Substitutions in a nanobody against a MerR family regulator

The target was a MerR family transcriptional regulator from Spirochaetota, possibly a single domain of it: MKGYSTGEVETMLDLPASTLRFWEKEVPFLAPRKDVFGRRVYTPLDLCVLSRLKYLALSRKLGLKAACRTMETELMLGDHSMKADIIALRTSLYALVSDLRALRESR

The starting nanobody, numbered sequentially along its chain, was the first template: QVQLQESGGGLVQPGGSLRLSCAASGDIFSILIMGWYRQSPGKQRELVATIFFDGIRTHVYSVKGRFTISRENAKNAWYLQMNSLKPEDTGVYYCHATTVSGSESWGQGTQVTVSS

Co-folded model of the target and the binder:
Amino acid sequence: MKGYSTGEVETMLDLPASTLRFWEKEVPFLAPRKDVFGRRVYTPLDLCVLSRLKYLALSRKLGLKAACRTMETELMLGDHSMKADIIALRTSLYALVSDLRALRESR
Amino acid sequence: QVQLQESGGGLVQPGGSLRLSCAASGDIFSILIMGWYRQSPGKQRELVATIFFDGIRTHVYSVKGRFTISRENAKNAWYLQMNSLKPEDTGVYYCHATTVSGSESWGQGTQVTVSS
Repeated sequence: MKGYSTGEVETMLDLPASTLRFWEKEVPFLAPRKDVFGRRVYTPLDLCVLSRLKYLALSRKLGLKAACRTMETELMLGDHSMKADIIALRTSLYALVSDLRALRESR
Repeated sequence: QVQLQESGGGLVQPGGSLRLSCAASGDIFSILIMGWYRQSPGKQRELVATIFFDGIRTHVYSVKGRFTISRENAKNAWYLQMNSLKPEDTGVYYCHATTVSGSESWGQGTQVTVSS
């Protein structure tokens, strides 16, 4: 099972560790596991959550609280397997919309 | 399982361009994160760029403005466009995927050599 360290997440998302720890405290659906040494281990799903949260909070400038509400609506908080299924469905929908737009543009 | 195969590496002069391709097969709809990594001789494998399932992309500072990760969903393919290549970019480039289940797959790598 692939797990990401805090340093890897900082590099992949261009986010400081202080921001990651702050978001963990303020965002109820963000709860990375800890290994036997107490170090955080982020799953691929955790990274997708963080990536989306960064986009909504910082790029779309919603702020953290509004970004969390938006994500709760998108993700139907609860079962992690349901979250993964919802994310996969959204990926397929974005891909389909992108392909259809590309086909229209190539006319 | 996801299988990955890179192509498009080669020898190029400084300032030149290459486009790497990563073809995916198998359980491709389970992929959440695709990345390009590189490894220079005697160094650790390092991240270059990432693209997430929803299309959000990130690039490490050393390649920002020069490299672009992209996805072509109709072909189940990912790309790394490399412009303004420098000798420091020389290395083996790997495509990497992680899935909803947390499994990961690596390609075999493609050599990029930037030399006059």

All structures and effects were computed rather than measured, by comparing the predicted interfaces of successive designs.

1. The first mutant combined p.Phe53Thr in CDR2 with p.Ser101Gly in CDR3. Phe53 had rested against the target's Cys48 and Thr91, while Ser101 had only grazed its Met1. The modelled interaction was essentially unchanged, and the template was kept. The nanobody shifted, Thr53 found no lasting partner and Gly101 still brushed Met1, suggesting that the Phe53 contacts were dispensable here.

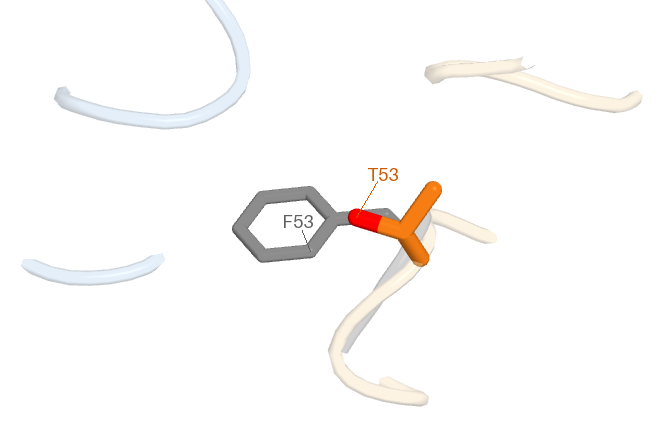
The p.Phe53Thr site, with no target residue near enough to draw; close-ups show old side chains in gray, new ones in orange and target residues in blue. Only one of the repeated predictions is pictured each time, with dashes for its possible hydrogen bonds; the discussion ignores those that don't recur across predictions.

2. The substitution p.Phe52Trp enlarged a CDR2 ring that sat among the target's Leu13, Leu47, Cys48 and Ser51. The modelled interaction became much weaker, so Phe52 stayed. No reliable binding arrangement emerged, perhaps because this largely nonpolar site fitted a phenyl ring too closely to admit an indole.

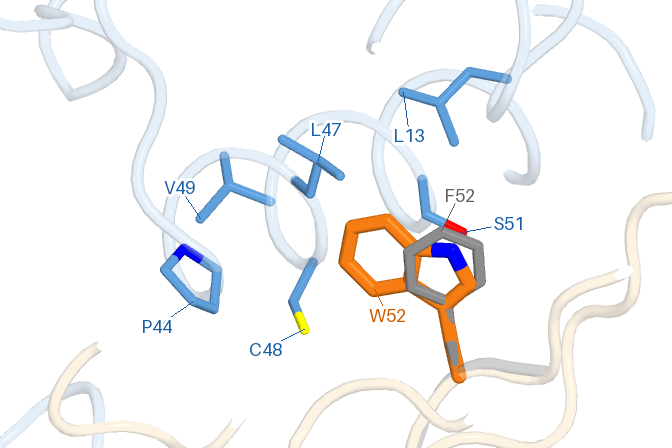
The p.Phe52Trp substitution beside target Leu13, Leu47, Cys48 and Ser51.

3. In CDR1, p.Leu32Glu replaced a leucine lying against target Pro44, Leu45 and Cys48. This greatly weakened the modelled interaction and was discarded. The mutant could not be placed with confidence; a carboxylate would probably lose water on this greasy surface without gaining a compensating partner.

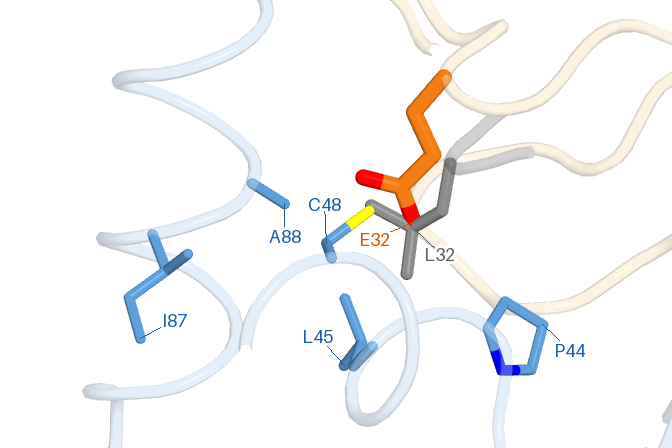
The p.Leu32Glu substitution with target Pro44, Leu45 and Cys48.

4. Next, p.Phe53Tyr was paired with p.Thr98Asp in CDR3. Phe53 had touched target Cys48 and Thr91; Thr98 had contacted target Lys2 and Pro44 and hydrogen-bonded to Tyr4. The modelled interaction grew stronger, and this mutant became the template. Tyr53 lay against Cys48 and Ile87, while Asp98 kept the hydrogen bond and nestled against Tyr4 and Pro44. A carboxylate is a good acceptor for a tyrosine hydroxyl, but neither substitution could be credited separately.

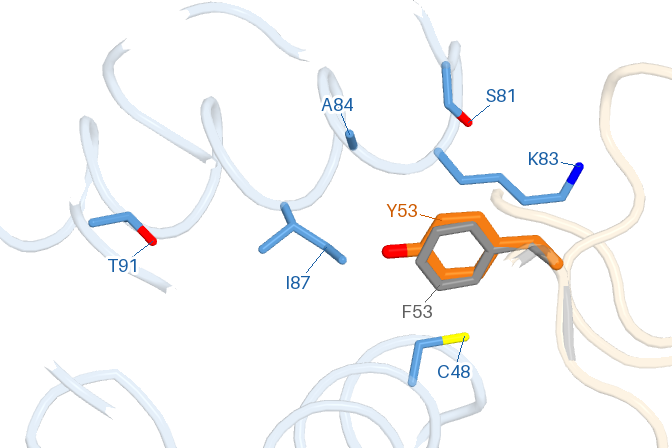
The p.Phe53Tyr substitution near target Cys48, Ile87 and Thr91.

5. With p.Ile52 absent from the template and Phe52 still set among target Leu13, Leu47, Cys48 and Ser51, p.Phe52Ile exchanged the ring for a branched aliphatic group. The modelled interaction weakened sharply, and the template stood. No dependable complex was predicted, which suggested that the site needed the ring's shape as well as its hydrophobicity.

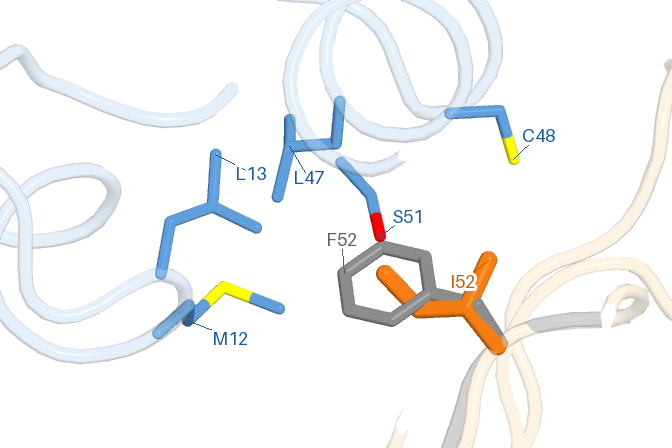
The p.Phe52Ile substitution with target Met12, Leu13, Leu47, Cys48 and Ser51.

6. This mutant carried p.Phe52Thr, removing the ring from the same site, and p.His96Asn, altering a CDR3 residue that scarcely reached target Tyr4. A far weaker modelled interaction ruled the pair out. Its position on the target was uncertain, and this mutant alone could not show which substitution was responsible.

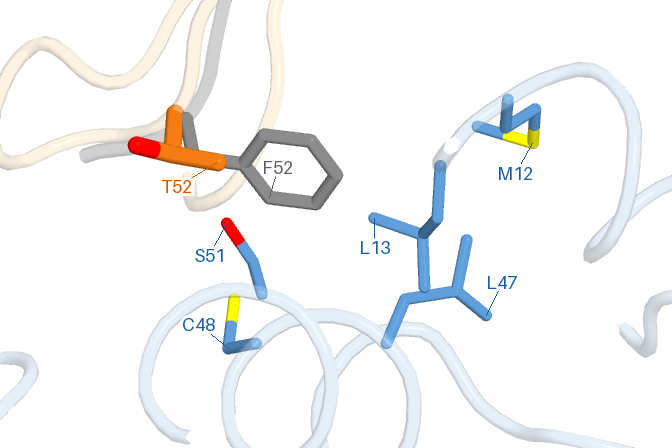
The p.Phe52Thr substitution of the double mutant, near target Leu13, Leu47 and Cys48.

7. Then p.Phe52Thr was made alone, again taking the ring away from target Leu13, Leu47, Cys48 and Ser51. The modelled interaction was far weaker than the template's, and Phe52 was retained. Once more no convincing arrangement appeared. Threonine, probably too small and polar to fill the site, was thus sufficient for such a loss without p.His96Asn.

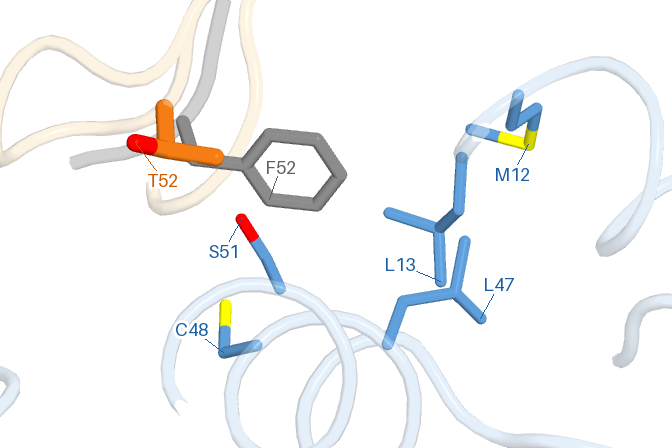
The single p.Phe52Thr substitution near target Leu13, Leu47 and Cys48.

8. In CDR3, p.Glu104Trp replaced an acid that made only glancing contact with target Lys2. The modelled interaction held about level, and the substitution was not adopted. Trp104 did lean on Lys2, but covering a flexible lysine at the edge of the interface apparently added little.

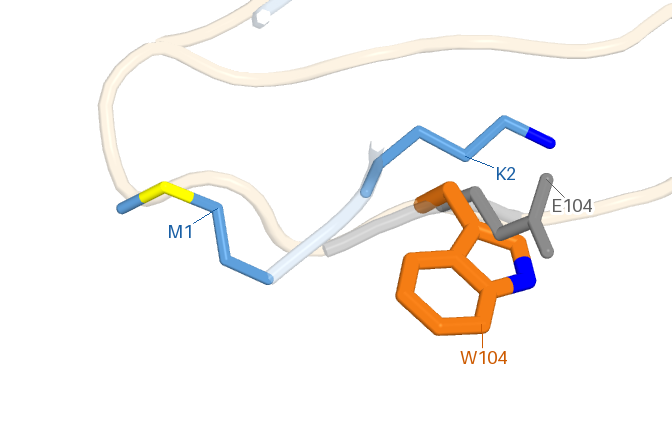
The p.Glu104Trp substitution beside target Met1 and Lys2.

9. The substitution p.Gly102Glu added a side chain to a CDR3 residue whose backbone hydrogen-bonded to that of target Lys2. The modelled interaction strengthened, making this the new template. Glu102 preserved the backbone bond, lay along target Met1, Thr43 and Pro44, and formed a salt bridge with Arg33. The nanobody's Glu104 also gained a salt bridge to Lys2. Added surface contact and complementary charge probably both helped.

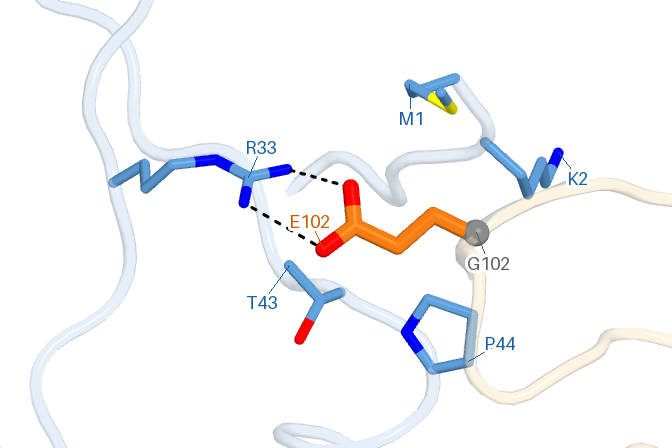
The p.Gly102Glu substitution among target Met1, Lys2, Arg33, Thr43 and Pro44.

10. In CDR2, p.Asp54Trp removed an aspartate that formed a salt bridge with target Arg52. The modelled interaction got weaker, so Asp54 remained. In a shifted complex, Trp54 touched target Cys48, Arg52, Met71 and Leu75; the nanobody's Ile56 gained contact with Ser51, while its Ile33 lost Cys48. The extra packing apparently could not repay the lost charge pair and the disturbance nearby.

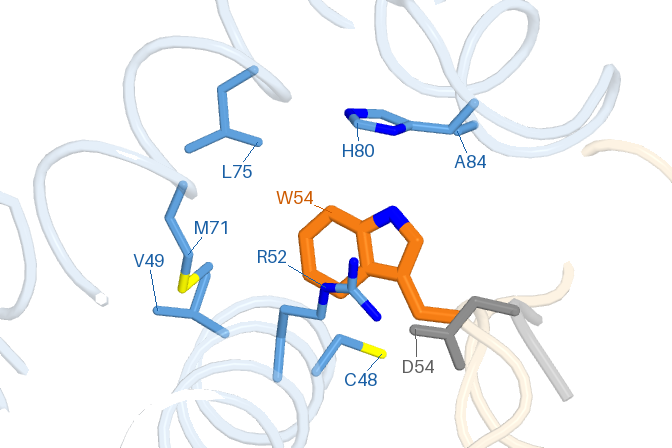
The p.Asp54Trp substitution with target Cys48, Arg52, Met71 and Leu75.

11. Two CDR2 substitutions came together, p.Phe52Arg and p.Ile56Leu. Phe52 had occupied its site by target Leu13, Leu47, Cys48 and Ser51, and Ile56 had rested on target Arg52 and Tyr55. The modelled interaction was much weaker, and both were dropped. No trustworthy placement was found. Given the other Phe52 mutants, a charge in that nonpolar site was the likelier cause, although the effects were not separated.

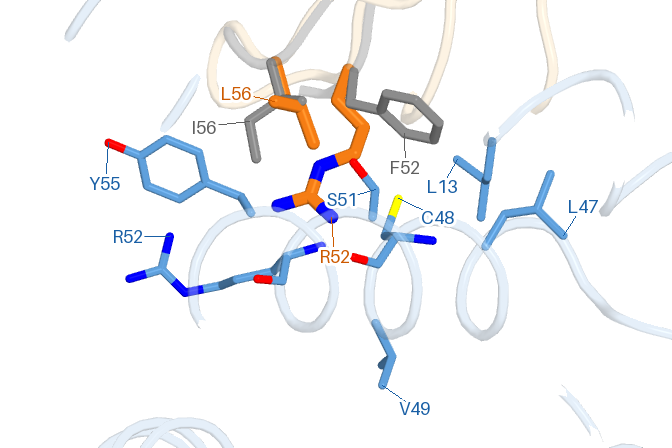
The p.Phe52Arg and p.Ile56Leu substitutions near target Leu13, Leu47, Cys48, Arg52 and Tyr55.

12. With p.Asp98Glu, the acid that hydrogen-bonded to target Tyr4 and touched Pro44 grew by one methylene. The modelled interaction weakened greatly, leaving the template in place. Glu98 kept those contacts and added Lys2, whereas the nanobody's Glu104 lost its salt bridge to that lysine. The longer chain may have crowded CDR3, but the contacts did not explain so large a loss.

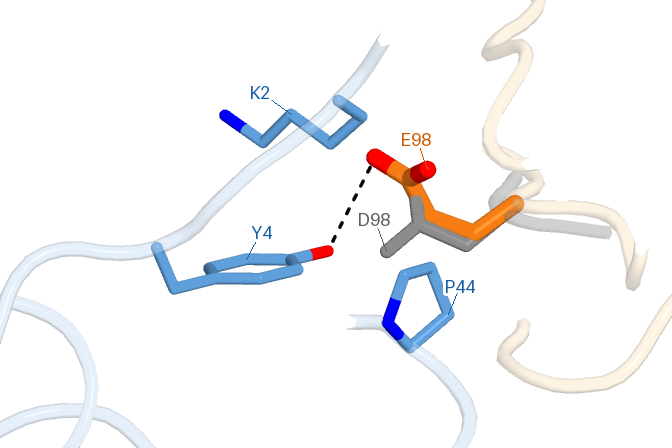
The p.Asp98Glu substitution with target Lys2, Tyr4 and Pro44.

13. The substitution p.Asp54Tyr put a phenol in place of the acid paired with target Arg52. The result was a much weaker modelled interaction, and it was not carried forward. Tyr54 lay against target Cys48 and Arg52, and the nanobody's Ile33 again lost Cys48. As with tryptophan, a ring seemed a poor trade for the salt bridge, though why tyrosine cost more was unclear.

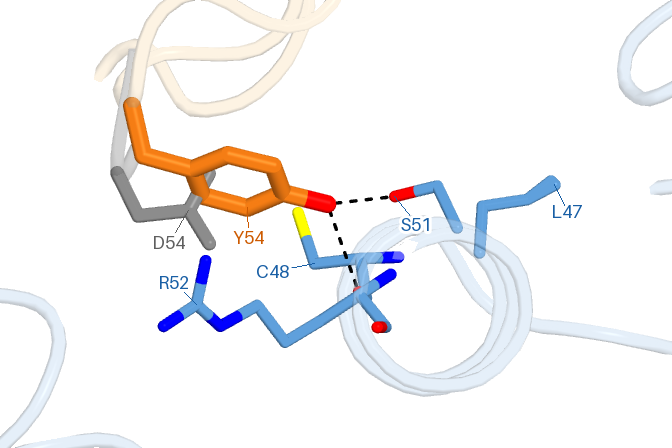
The p.Asp54Tyr substitution beside target Leu47, Cys48, Ser51 and Arg52.

14. This mutant joined p.Asp98Glu, at the hydrogen bond to target Tyr4, with p.Glu102Gln, at the salt bridge to target Arg33. The modelled interaction became far weaker, and the template was unchanged. The complex shifted. Glu98 still bonded to Tyr4, and neutral Gln102 kept its backbone bond to Lys2 but lost Arg33 and Thr43. The nanobody's Glu104 and Ile33 also parted from Lys2 and Cys48, respectively. Because p.Asp98Glu was very costly alone, the glutamine's share could not be judged.

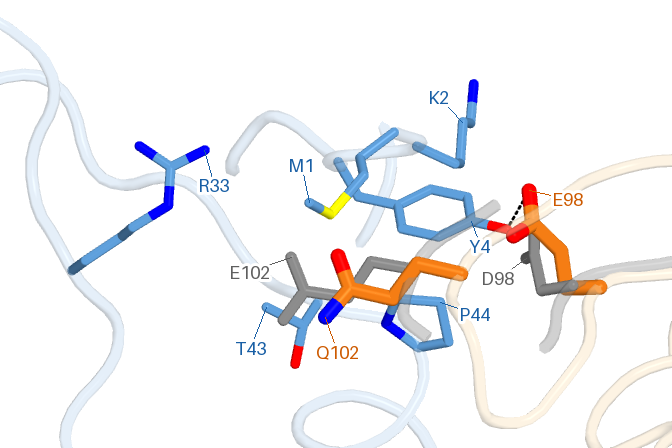
The p.Asp98Glu and p.Glu102Gln substitutions with target Lys2, Tyr4, Arg33, Thr43 and Pro44.

15. In CDR1, p.Phe29Tyr added a hydroxyl to a ring resting on target Ser92. Little changed in the strength of the modelled interaction, so Phe29 was kept. Tyr29 merely skimmed target Ile87, suggesting that this position was peripheral.

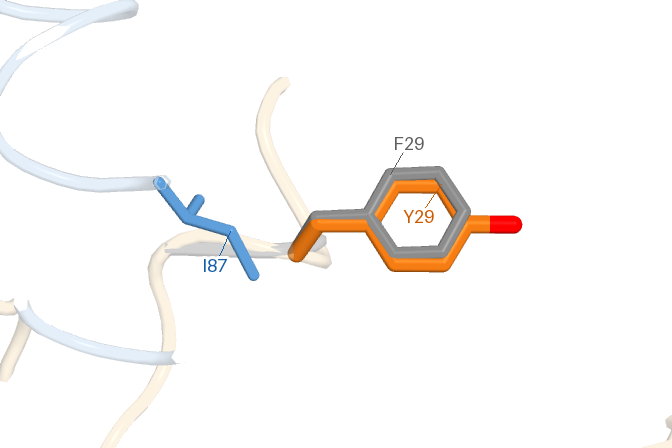
The p.Phe29Tyr substitution near target Ile87.

16. In CDR2, p.Thr58Tyr replaced a threonine that hydrogen-bonded to the backbone of target Met12. The modelled interaction got stronger, and the mutant took over as template. Tyr58 covered target Met12 and Leu13 and both touched and hydrogen-bonded to Ser51, although the nanobody's Leu32 lost Leu45. The ring probably extended the nonpolar contact next to Phe52 while its hydroxyl found a polar partner.

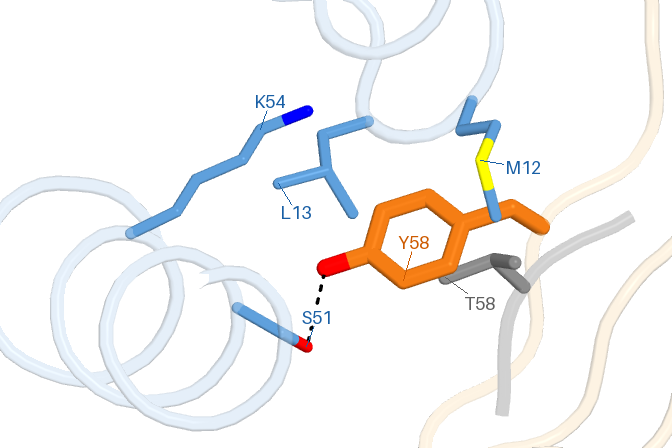
The p.Thr58Tyr substitution with target Met12, Leu13, Ser51 and Lys54.

17. The substitution p.Glu104Asp shortened an acid that, in this template, simply lay against target Lys2. The modelled interaction was about as strong as before, and Glu104 stayed. Asp104 formed a salt bridge with Lys2 and the nanobody shifted, bringing its framework Leu47 onto target Thr11. However, its Ile33 lost Cys48, Asp54 lost the bridge to Arg52, and Glu102 lost the backbone bond to Lys2. Gains and losses may have cancelled.

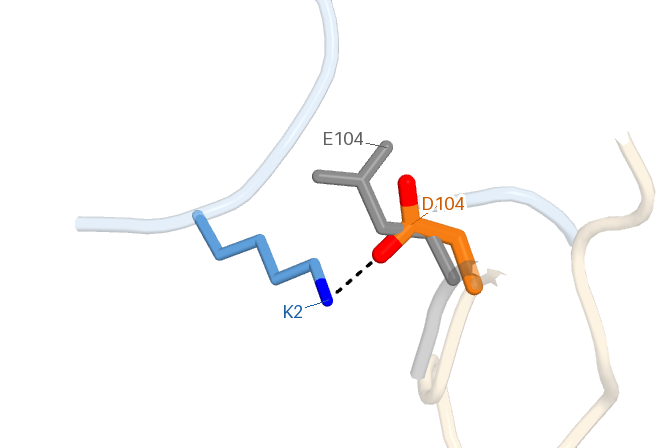
The p.Glu104Asp substitution beside target Lys2.

The best design was mutant 16, carrying p.Phe53Tyr, p.Thr58Tyr, p.Thr98Asp and p.Gly102Glu, with a confidently predicted interface and a far stronger modelled interaction than the starting nanobody: QVQLQESGGGLVQPGGSLRLSCAASGDIFSILIMGWYRQSPGKQRELVATIFYDGIRYHVYSVKGRFTISRENAKNAWYLQMNSLKPEDTGVYYCHADTVSESESWGQGTQVTVSS

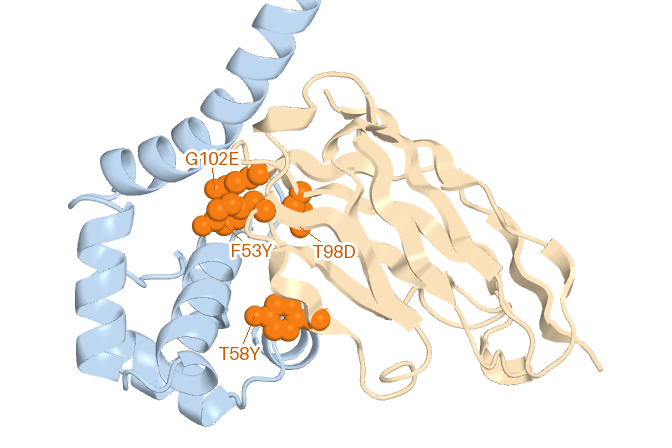
The final complex, with the target in pale blue, the nanobody in pale orange and the substituted side chains as orange spheres.

Overall, the predictions favored a hydrophobic core over the target's Met12, Leu13, Pro44, Leu47 and Cys48. On the nanobody, this meant phenylalanine at 52, leucine at 32 and a tyrosine at 58 that also reached target Ser51. Around that core they favored well-placed acids: Asp54 facing target Arg52, Glu102 reaching Arg33 while its backbone paired with Lys2, and the short Asp98 at Tyr4. Nanobody positions 29, 53, 101 and 104 appeared more tolerant. The predictions argued against replacing Phe52, putting an acid at 32, trading Asp54 for an aromatic ring, or lengthening Asp98 to glutamate.